# Minibinder design against DNA polymerase III subunit psi

The target is DNA polymerase III subunit psi from Methylophaga sp.

Target sequence: MELTPSQLSSLNEMAIPVWVLRTENTEPQTGDNNEQLQCSDCFILLESASIVQQQQRLLQAMLFAIGLNTEQYAIITSDQLPQLQSLPAMRQKVLLVLGESFAQSLWGKSLIRGQSHQTLDTSISTVVSFSLEALLTSPKNKALAWQDLQSVKKILDAS

Starting binder: GKKKKKKRKEEIEELFKEMIKAMIEKLKKKYGGLSAEELEEFREEIRRMMEFIFFDIDDPEEFREELREHKDMFEEEVEEAAKR

Structure prediction before any mutation:
């Protein structure tokens, strides 16, 4: 059965912007505020807070893939990791690290893309995936990253 | 130029719609009796996957190449949905 005009209209209302995405300056929200960190369920760890517009748009697509609203995630850098150690253990939370080499620089060679790890002394699970750069340069990495994102979503939904 | 880029974007959008339609038809063929809610959940999941997988592709030939490279993943997604 083909999509009806009513179904197409519903998709438009519920749709997240497609690849005709605006070049509007939608920057990733850095979780500098401790209050934002306390409310977040998913922490997205980037090696650098300075990312280009294409990487920002890719990051938004990743957040869409996990189904998180703006209040459920925080984008962080490594200098914020100590703050995560002091968070209350209210719900299962996830630290998503974008970059296997980056994750290994922080926690050693045992951190492998696509596996779940315990890198903090809290209830926060750590999932490692590709860097934004690696995702932009190799389409094959996106299929694997999709699996990583679904793992994050599954962990969050199981709480 | 700009006119050609707009035409390629429109072709990508049509390929996107055709792919979603094709996956919906595959699901219906393999698993009859889907509720409207189940169909909408699958459509949304496919949309999220496609928007991520085909992120910022503006060349229809690149889109077709990516589709071929990920064929097994799309087929697996239909099988997973049918299991639900």
């Amino acid at each position: 059965m083909e999509l009806t005009p009513s179904q197409l209209s519903s998709l438009n209302e519920m749709a997240i912007p497609v690849w005709v995405l605006r070049t509007e300056n939608t920057e990733p929200q850095t979780g500098d505020n401790n209050e934002q960190l306390q409310c977040s369920d998913c922490f997205i760890l980037l090696e650098s807070a300075s990312i280009v517009q294409q990487q920002q748009r890719l990051l938004q697509a990743m957040l869409f893939a996990i189904g998180l609203n703006t209040e459920q995630y925080a984008i962080i850098t490594s200098d914020q990791l100590p703050q995560l150690q002091s968070l209350p253990a209210m719900r299962q939370k996830v630290l998503l690290v974008l970059g296997e080499s980056f994750a290994q620089s922080l926690w050693g060679k045992s951190l492998i893309r696509g596996q779940s790890h315990q890198t903090l002394d809290t209830s926060i699970s750590t999932v490692v995936s590709f860097s934004l750069e690696a995702l932009l340069t190799s389409p094959k990495n996106k299929a694997l990253a999709w699996q990583d994102l679904q793992s994050v979503k599954k962990i969050l939904d199981a709480s | 130029g700009k006119k050609k880029k707009k035409k390629r974007k429109e072709e990508i959008e049509e390929l996107f719609k055709e792919m979603i339609k094709a996956m919906i038809e595959k699901l219906k063929k393999k698993y009859g009796g889907l509720s409207a809610e189940e169909l909408e959940e699958f459509r949304e999941e496919i949309r999220r996957m496609m928007e991520f997988i085909f992120f910022d592709i503006d060349d229809p030939e690149e889109f077709r190449e990516e589709l071929r490279e990920h064929k097994d993943m799309f087929e697996e997604e239909v099988e997973e949905a049918a299991k639900r």

All structures and binding effects here are computed by a model, not measured.

1. K21N/R47V/M49L. In the starting binder, R47 lies against target F64 and M49 against target W146, while K21 makes no lasting contact. The modelled interaction gets stronger, and the swaps are kept. V47 and L49 retain those partners, and in a shifted pose the binder's I53 backbone hydrogen-bonds to target K142. Compact nonpolar side chains may suit these aromatic surfaces, though no single swap can be credited.

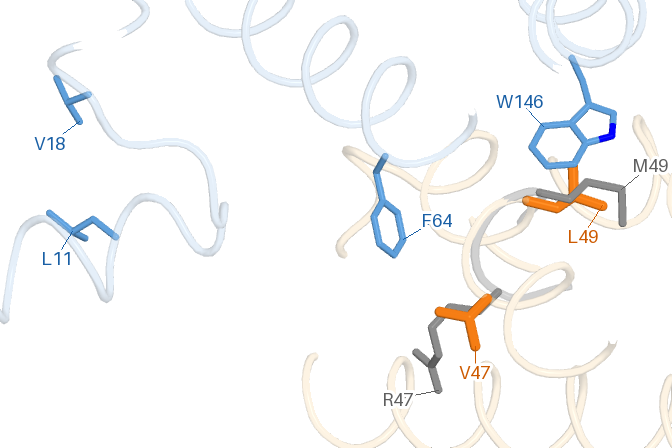
R47V and M49L near target F64 and W146, with old side chains gray, new ones orange and target residues blue. In every panel, a dashed line is a polar contact in that particular model; the text counts only contacts that most of the models share.

2. K4E/I53F. K4 is off the interface, while I53, in helix 2, packs and hydrogen-bonds with target K142. Predicted affinity is lower, so variant 1 stays. F53 also reaches target A143 and W146, but binder F55 loses target Q54 and K142. The larger ring may push the neighboring loop out of place.

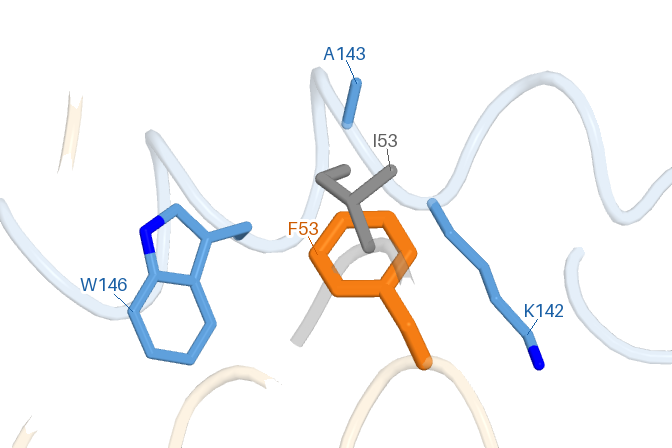
I53F beside target K142, A143 and W146.

3. K9R/H70Y. K9, in helix 1, has no stable partner, and H70, in helix 3, hydrogen-bonds to the backbone of target P139. The swaps are expected to enhance affinity, making this the best design so far. R9 meets target W19, and Y70 rests on target P139 and K142. The added packing plausibly outweighs the lost hydrogen bond.

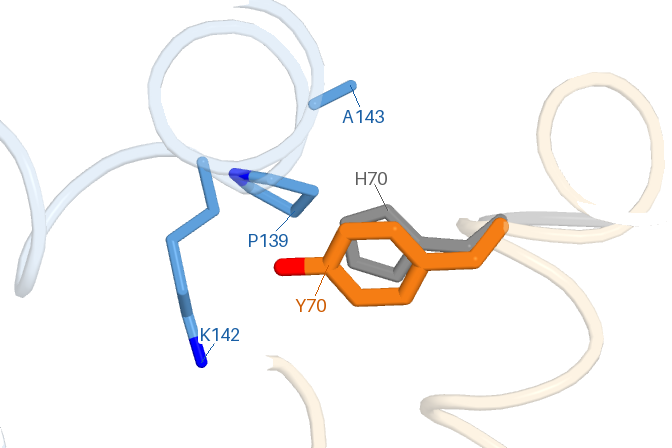
H70Y near target P139, K142 and A143, with the old binder overlaid on the new pose.

4. E13Q/F16M/V47F/D56E. E13 touches target W19, F16 grazes target V18 and V47 sits on target F64. Loop residue D56 hydrogen-bonds to target Q54 and forms a salt bridge with target R57. The modelled interaction weakens, and variant 3 stays. E56 preserves both polar links, but Q13, M16 and F47 hold no steady contacts, so lost packing is the likelier cause.

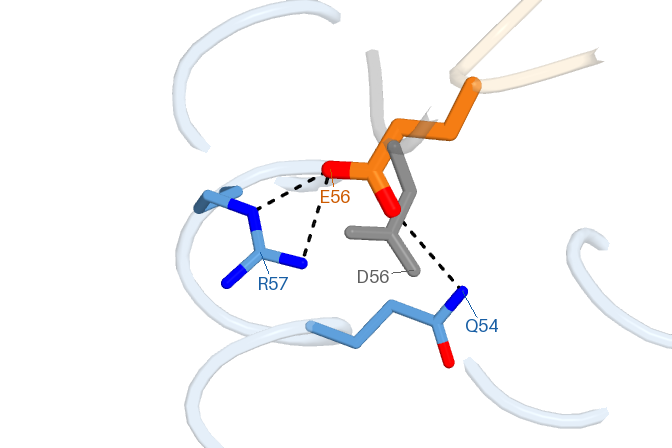
D56E beside target Q54 and R57.

5. E13D/D56N/M73F. E13 contacts target W19, D56 pairs with target Q54 and R57, and M73 covers target A143 and W146. By the model, this variant is less likely to bind. F73 keeps the same partners, but the shorter D13 loses W19, and neutral N56 gives up the salt bridge and hydrogen bond. Either loss could account for the decline.

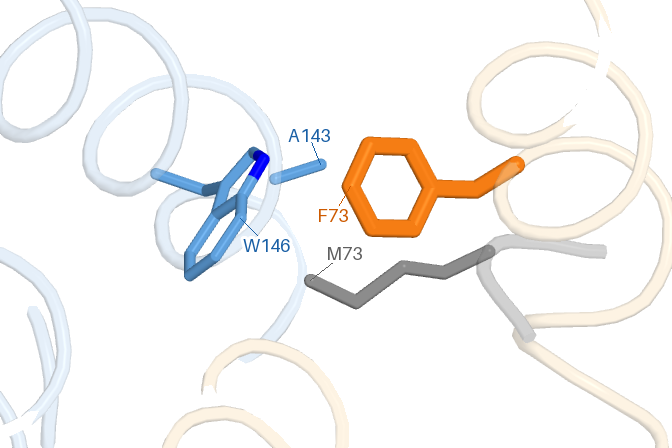
M73F against target A143 and W146.

6. E45D/L49V/F54Y/I57R. E45 and L49 both lean on target W146, whereas binder F54 and I57 have no steady partners. Predicted affinity falls sharply. The model finds no reliable pose, so contacts cannot explain the result, although shortening both side chains at W146 is one possible cause.

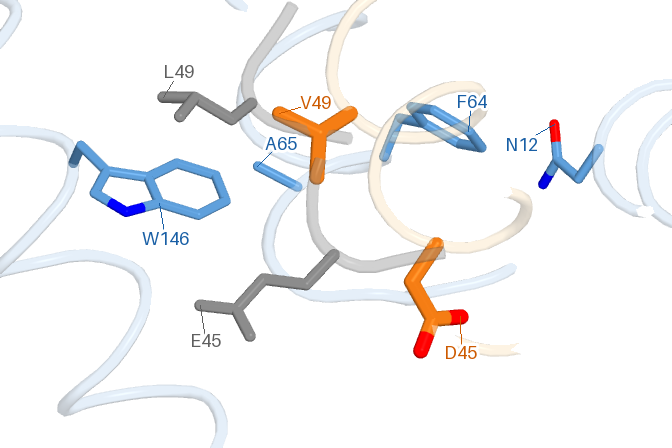
E45D and L49V near target F64, A65 and W146, with the variant overlaid on the earlier pose.

7. R9K/L49I. R9 rests on target W19, and L49 on target W146. The swaps are predicted to destabilize the complex greatly. K9 only brushes W19, and I49 still meets W146. Such small contact changes hardly explain the drop, but isoleucine branches closer to the backbone than leucine and may fit the tryptophan less well.

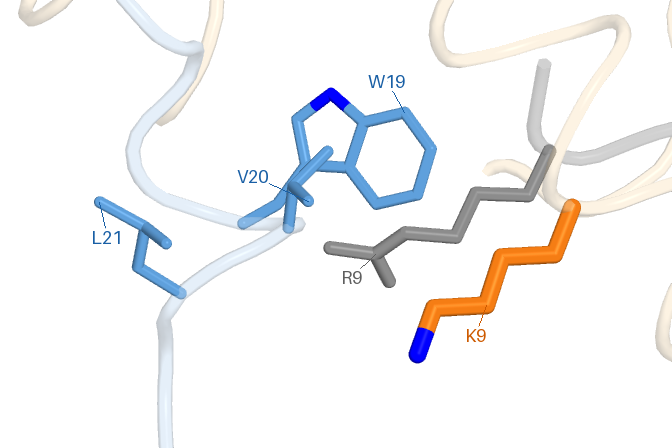
R9K beside target W19, V20 and L21.

8. E45D/L49A/D56N. E45 and L49 contact target W146, and D56 links to target Q54 and R57. The modelled interaction gets much weaker. A49 still touches W146, but D45 scarcely does, N56 loses its polar links, and the binder's I53 backbone releases target K142. Thinner packing and the missing salt bridge probably both contribute.

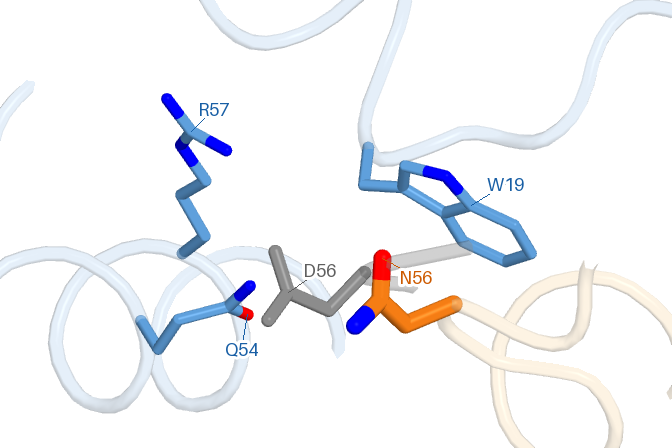
D56N near target W19, Q54 and R57.

9. E51L/I53Q/M73L. E51, in helix 2, hydrogen-bonds to the backbone of target V18 and W19 and packs on V18 and F64. I53 bonds through its backbone to target K142, and M73 spans target A143 and W146. Predicted affinity is far lower. L51 keeps its packing but cannot hydrogen-bond through its side chain, L73 loses W146, and binder D56 loses its salt bridge. New bonds from Q53 to the target backbone at P139 and A143 apparently do not compensate.

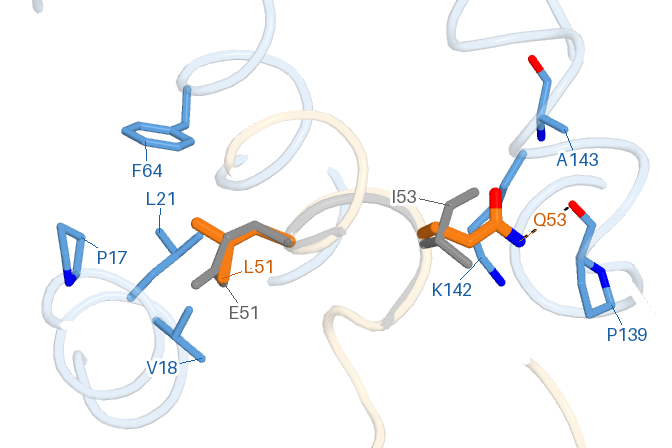
E51L and I53Q among target V18, F64, P139, K142 and A143.

10. R9K/K17I. R9 lies on target W19, and K17 just reaches target A15. Predicted affinity is essentially unchanged, and variant 3 remains the best design so far. K9 packs on W19, while I17 has no steady partner. Lysine seems tolerable at position 9, which points to L49I as the likelier problem in variant 7.

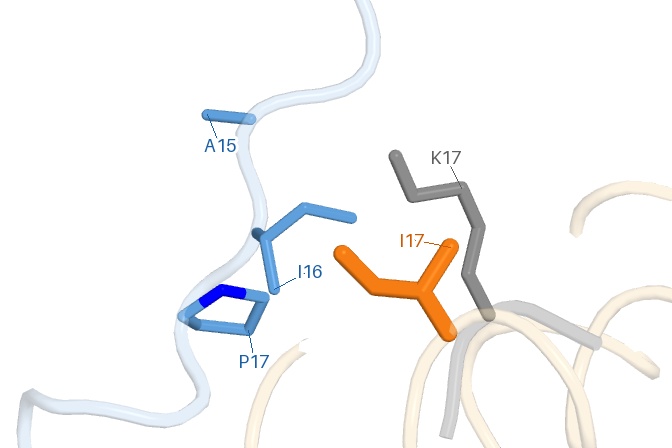
K17I near target A15, I16 and P17.

11. F52Y/D56I. F52, in helix 2, sits in a pocket formed by target L58, A61, M62, K142, A145, W146 and L149, and D56 bonds to target Q54 and R57. The model rates this variant far less likely to bind and cannot place it confidently. Putting a hydroxyl into a largely nonpolar pocket could be costly, as could removing the loop's acid.

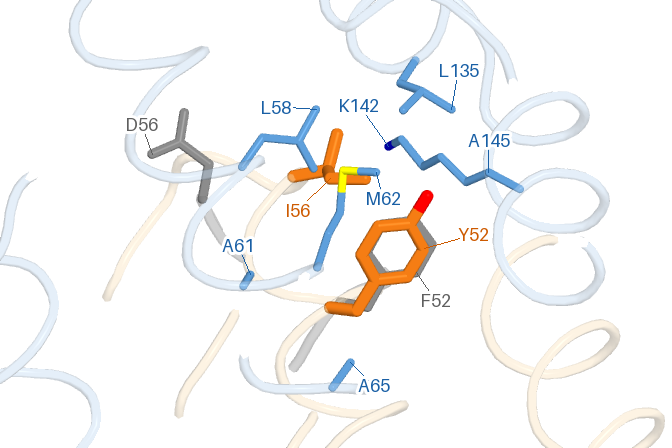
F52Y and D56I with target L58, A61, M62, K142 and A145.

12. F52M/F54E/Y70R. F52 fills that target pocket, binder F54 has no lasting contact, and Y70 lies on target P139 and K142. These swaps are expected to reduce affinity severely. No dependable pose emerges to show why. Flexible methionine may fill the pocket less well than a ring, and R70 could be repelled by target K142.

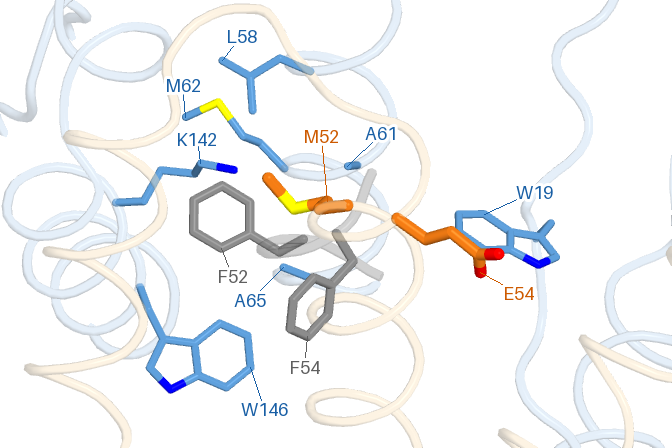
F52M and F54E near target L58, M62 and W146, with the variant overlaid on the earlier pose.

13. R9I/F16W/I53V/F55Y. R9 contacts target W19, F16 skims target V18, and I53 bonds to target K142. Loop residue F55 nestles among target Q54, R57, L58 and L136. The modelled interaction is weaker. W16 gains target P17, but I9 and V53 make only marginal contact. Y55 trades Q54 and L136 for target A61, and binder D56 loses its bond to Q54, suggesting a less well seated loop.

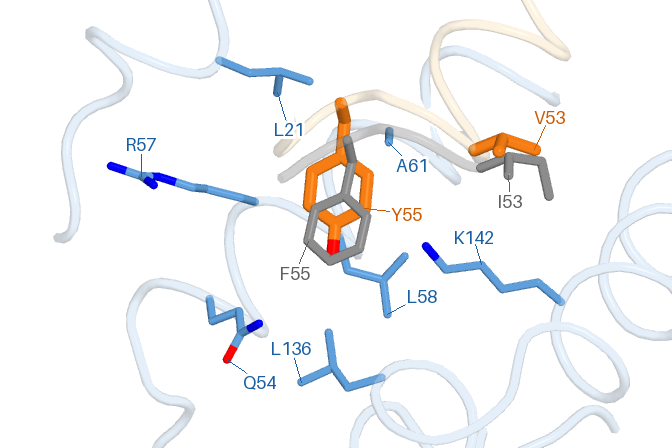
F55Y and I53V near target Q54, R57, L58, L136 and K142.

14. F16Q/K17E/E45K/I53F. F16 and K17 lightly touch target V18 and A15, respectively, E45 lies on target W146, and I53 bonds to target K142. Predicted affinity drops steeply. Q16 and E17 lose contact, K45 hydrogen-bonds to target Q150, and F53 spreads onto target A143 and W146. Binder D56 loses both polar links, so the ring at 53 may again disturb the loop.

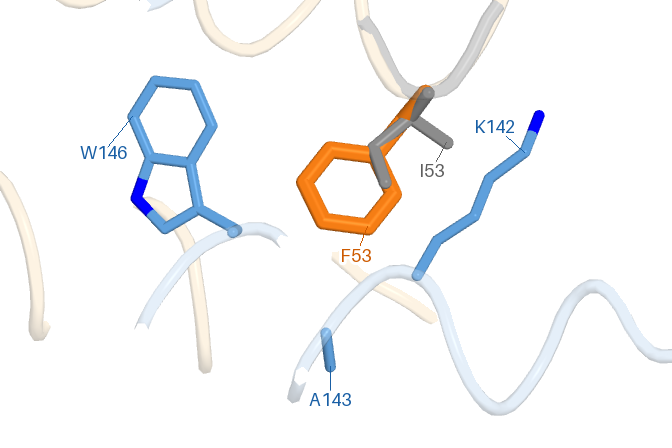
I53F with target K142, A143 and W146.

15. E51F/F55M. E51 bonds to the target backbone at V18 and W19, and F55 packs on target Q54, R57, L58 and L136. The complex is predicted to be much less stable. F51 lies on target A61 and F64 without those bonds, while M55 gains A61 and a backbone bond to R57 but leaves Q54 and L136. The new packing seems a poor substitute for what is lost.

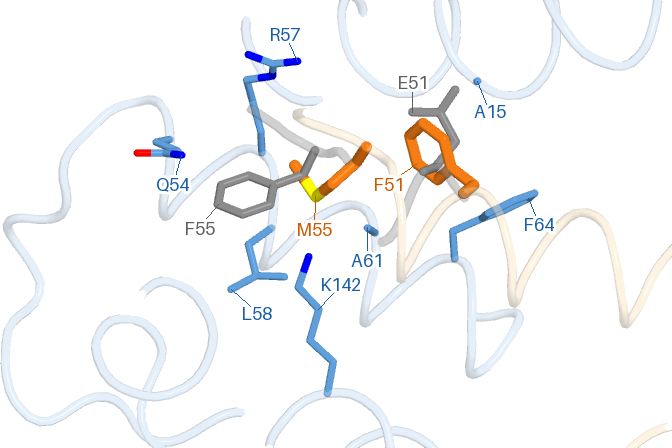
F55M and E51F near target R57, L58, A61 and F64.

16. R9M/F16M/M73F/E77W. R9 touches target W19, F16 grazes target V18, M73 covers target A143 and W146, and E77 hydrogen-bonds to W146. Predicted affinity is higher, and this becomes the best design so far. M9 packs on target W19 and R22, M16 on V18 and W19, and binder E51 bonds to the backbone of target V20. F73 keeps its partners and W77 hardly reaches W146, so the gain may come from flexible methionines fitting around W19. F16M and M73F also appear in variants 4 and 5, predicted to be weaker, so context seems to matter.

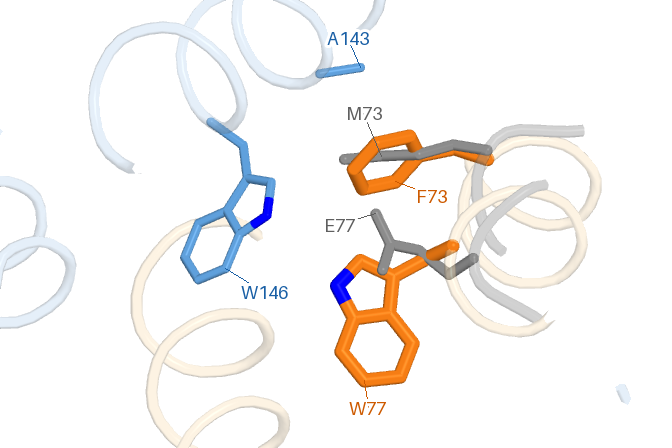
M73F and E77W beside target A143 and W146.

17. M9R/I53F. M9 lies against target W19 and R22, and I53 bonds through its backbone to target K142. The modelled interaction weakens, so variant 16 stays. F53 keeps its bond and adds target A143, but R9 loses contact, binder I12 leaves W19, and binder E51 releases target V20. In this pose, arginine may be repelled by target R22, though F53 could share the blame.

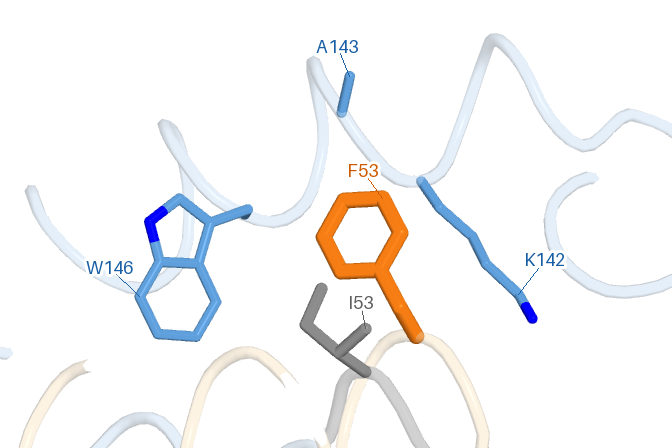
I53F next to target K142 and A143.

18. K5R/V47F/E51L. K5 has no steady partner, and V47 brushes target P17, V18 and F64. E51 packs on target W19, L21 and F64 and bonds to the V20 backbone. The swaps are expected to reduce affinity. R5 grazes target A15 and I16, F47 and L51 meet the target around S10 while keeping F64, and binder I12 and E13 lose W19. Losing the glutamate's backbone bond may let the pose slide.

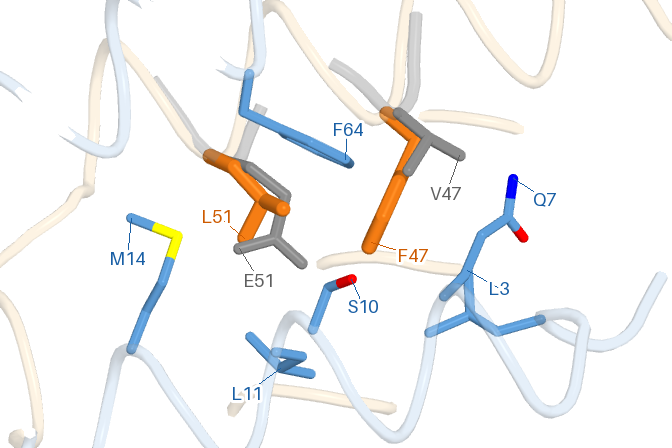
E51L and V47F near target Q7, S10, L11, M14 and F64, with the old binder overlaid on the new pose.

Variant 16 is the best design overall, with a confidently modelled interface and far higher predicted affinity than the start. It carries K9M/F16M/K21N/R47V/M49L/H70Y/M73F/E77W.

Final binder: GKKKKKKRMEEIEELMKEMINAMIEKLKKKYGGLSAEELEEFREEIVRLMEFIFFDIDDPEEFREELREYKDFFEEWVEEAAKR

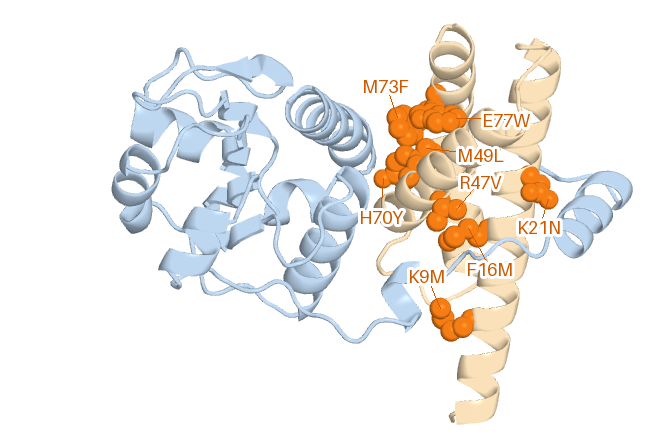
The final complex, with the target pale blue, the binder pale orange and side chains that differ from the start as orange spheres.

The predictions favor a binder with F52 in the nonpolar pocket around target L58, M62 and L149, followed by a loop that sets F55 against target L58 and L136 and an acid, D56, against target Q54 and R57. They favor a glutamate at 51 that can hydrogen-bond to the target backbone near W19, and flexible nonpolar M9 and M16 around that tryptophan, with E13 alongside. Target W146 is best covered by binder E45, L49 and F73, and target P139 by an aromatic Y70.

The model disfavors variants with phenylalanine at binder positions 47 or 53, a short or beta-branched residue at 49, a nonpolar residue at 51, an uncharged one at 56, or any tested replacement of F52 or F55. Every variant combines swaps, so these preferences for single positions remain inferences.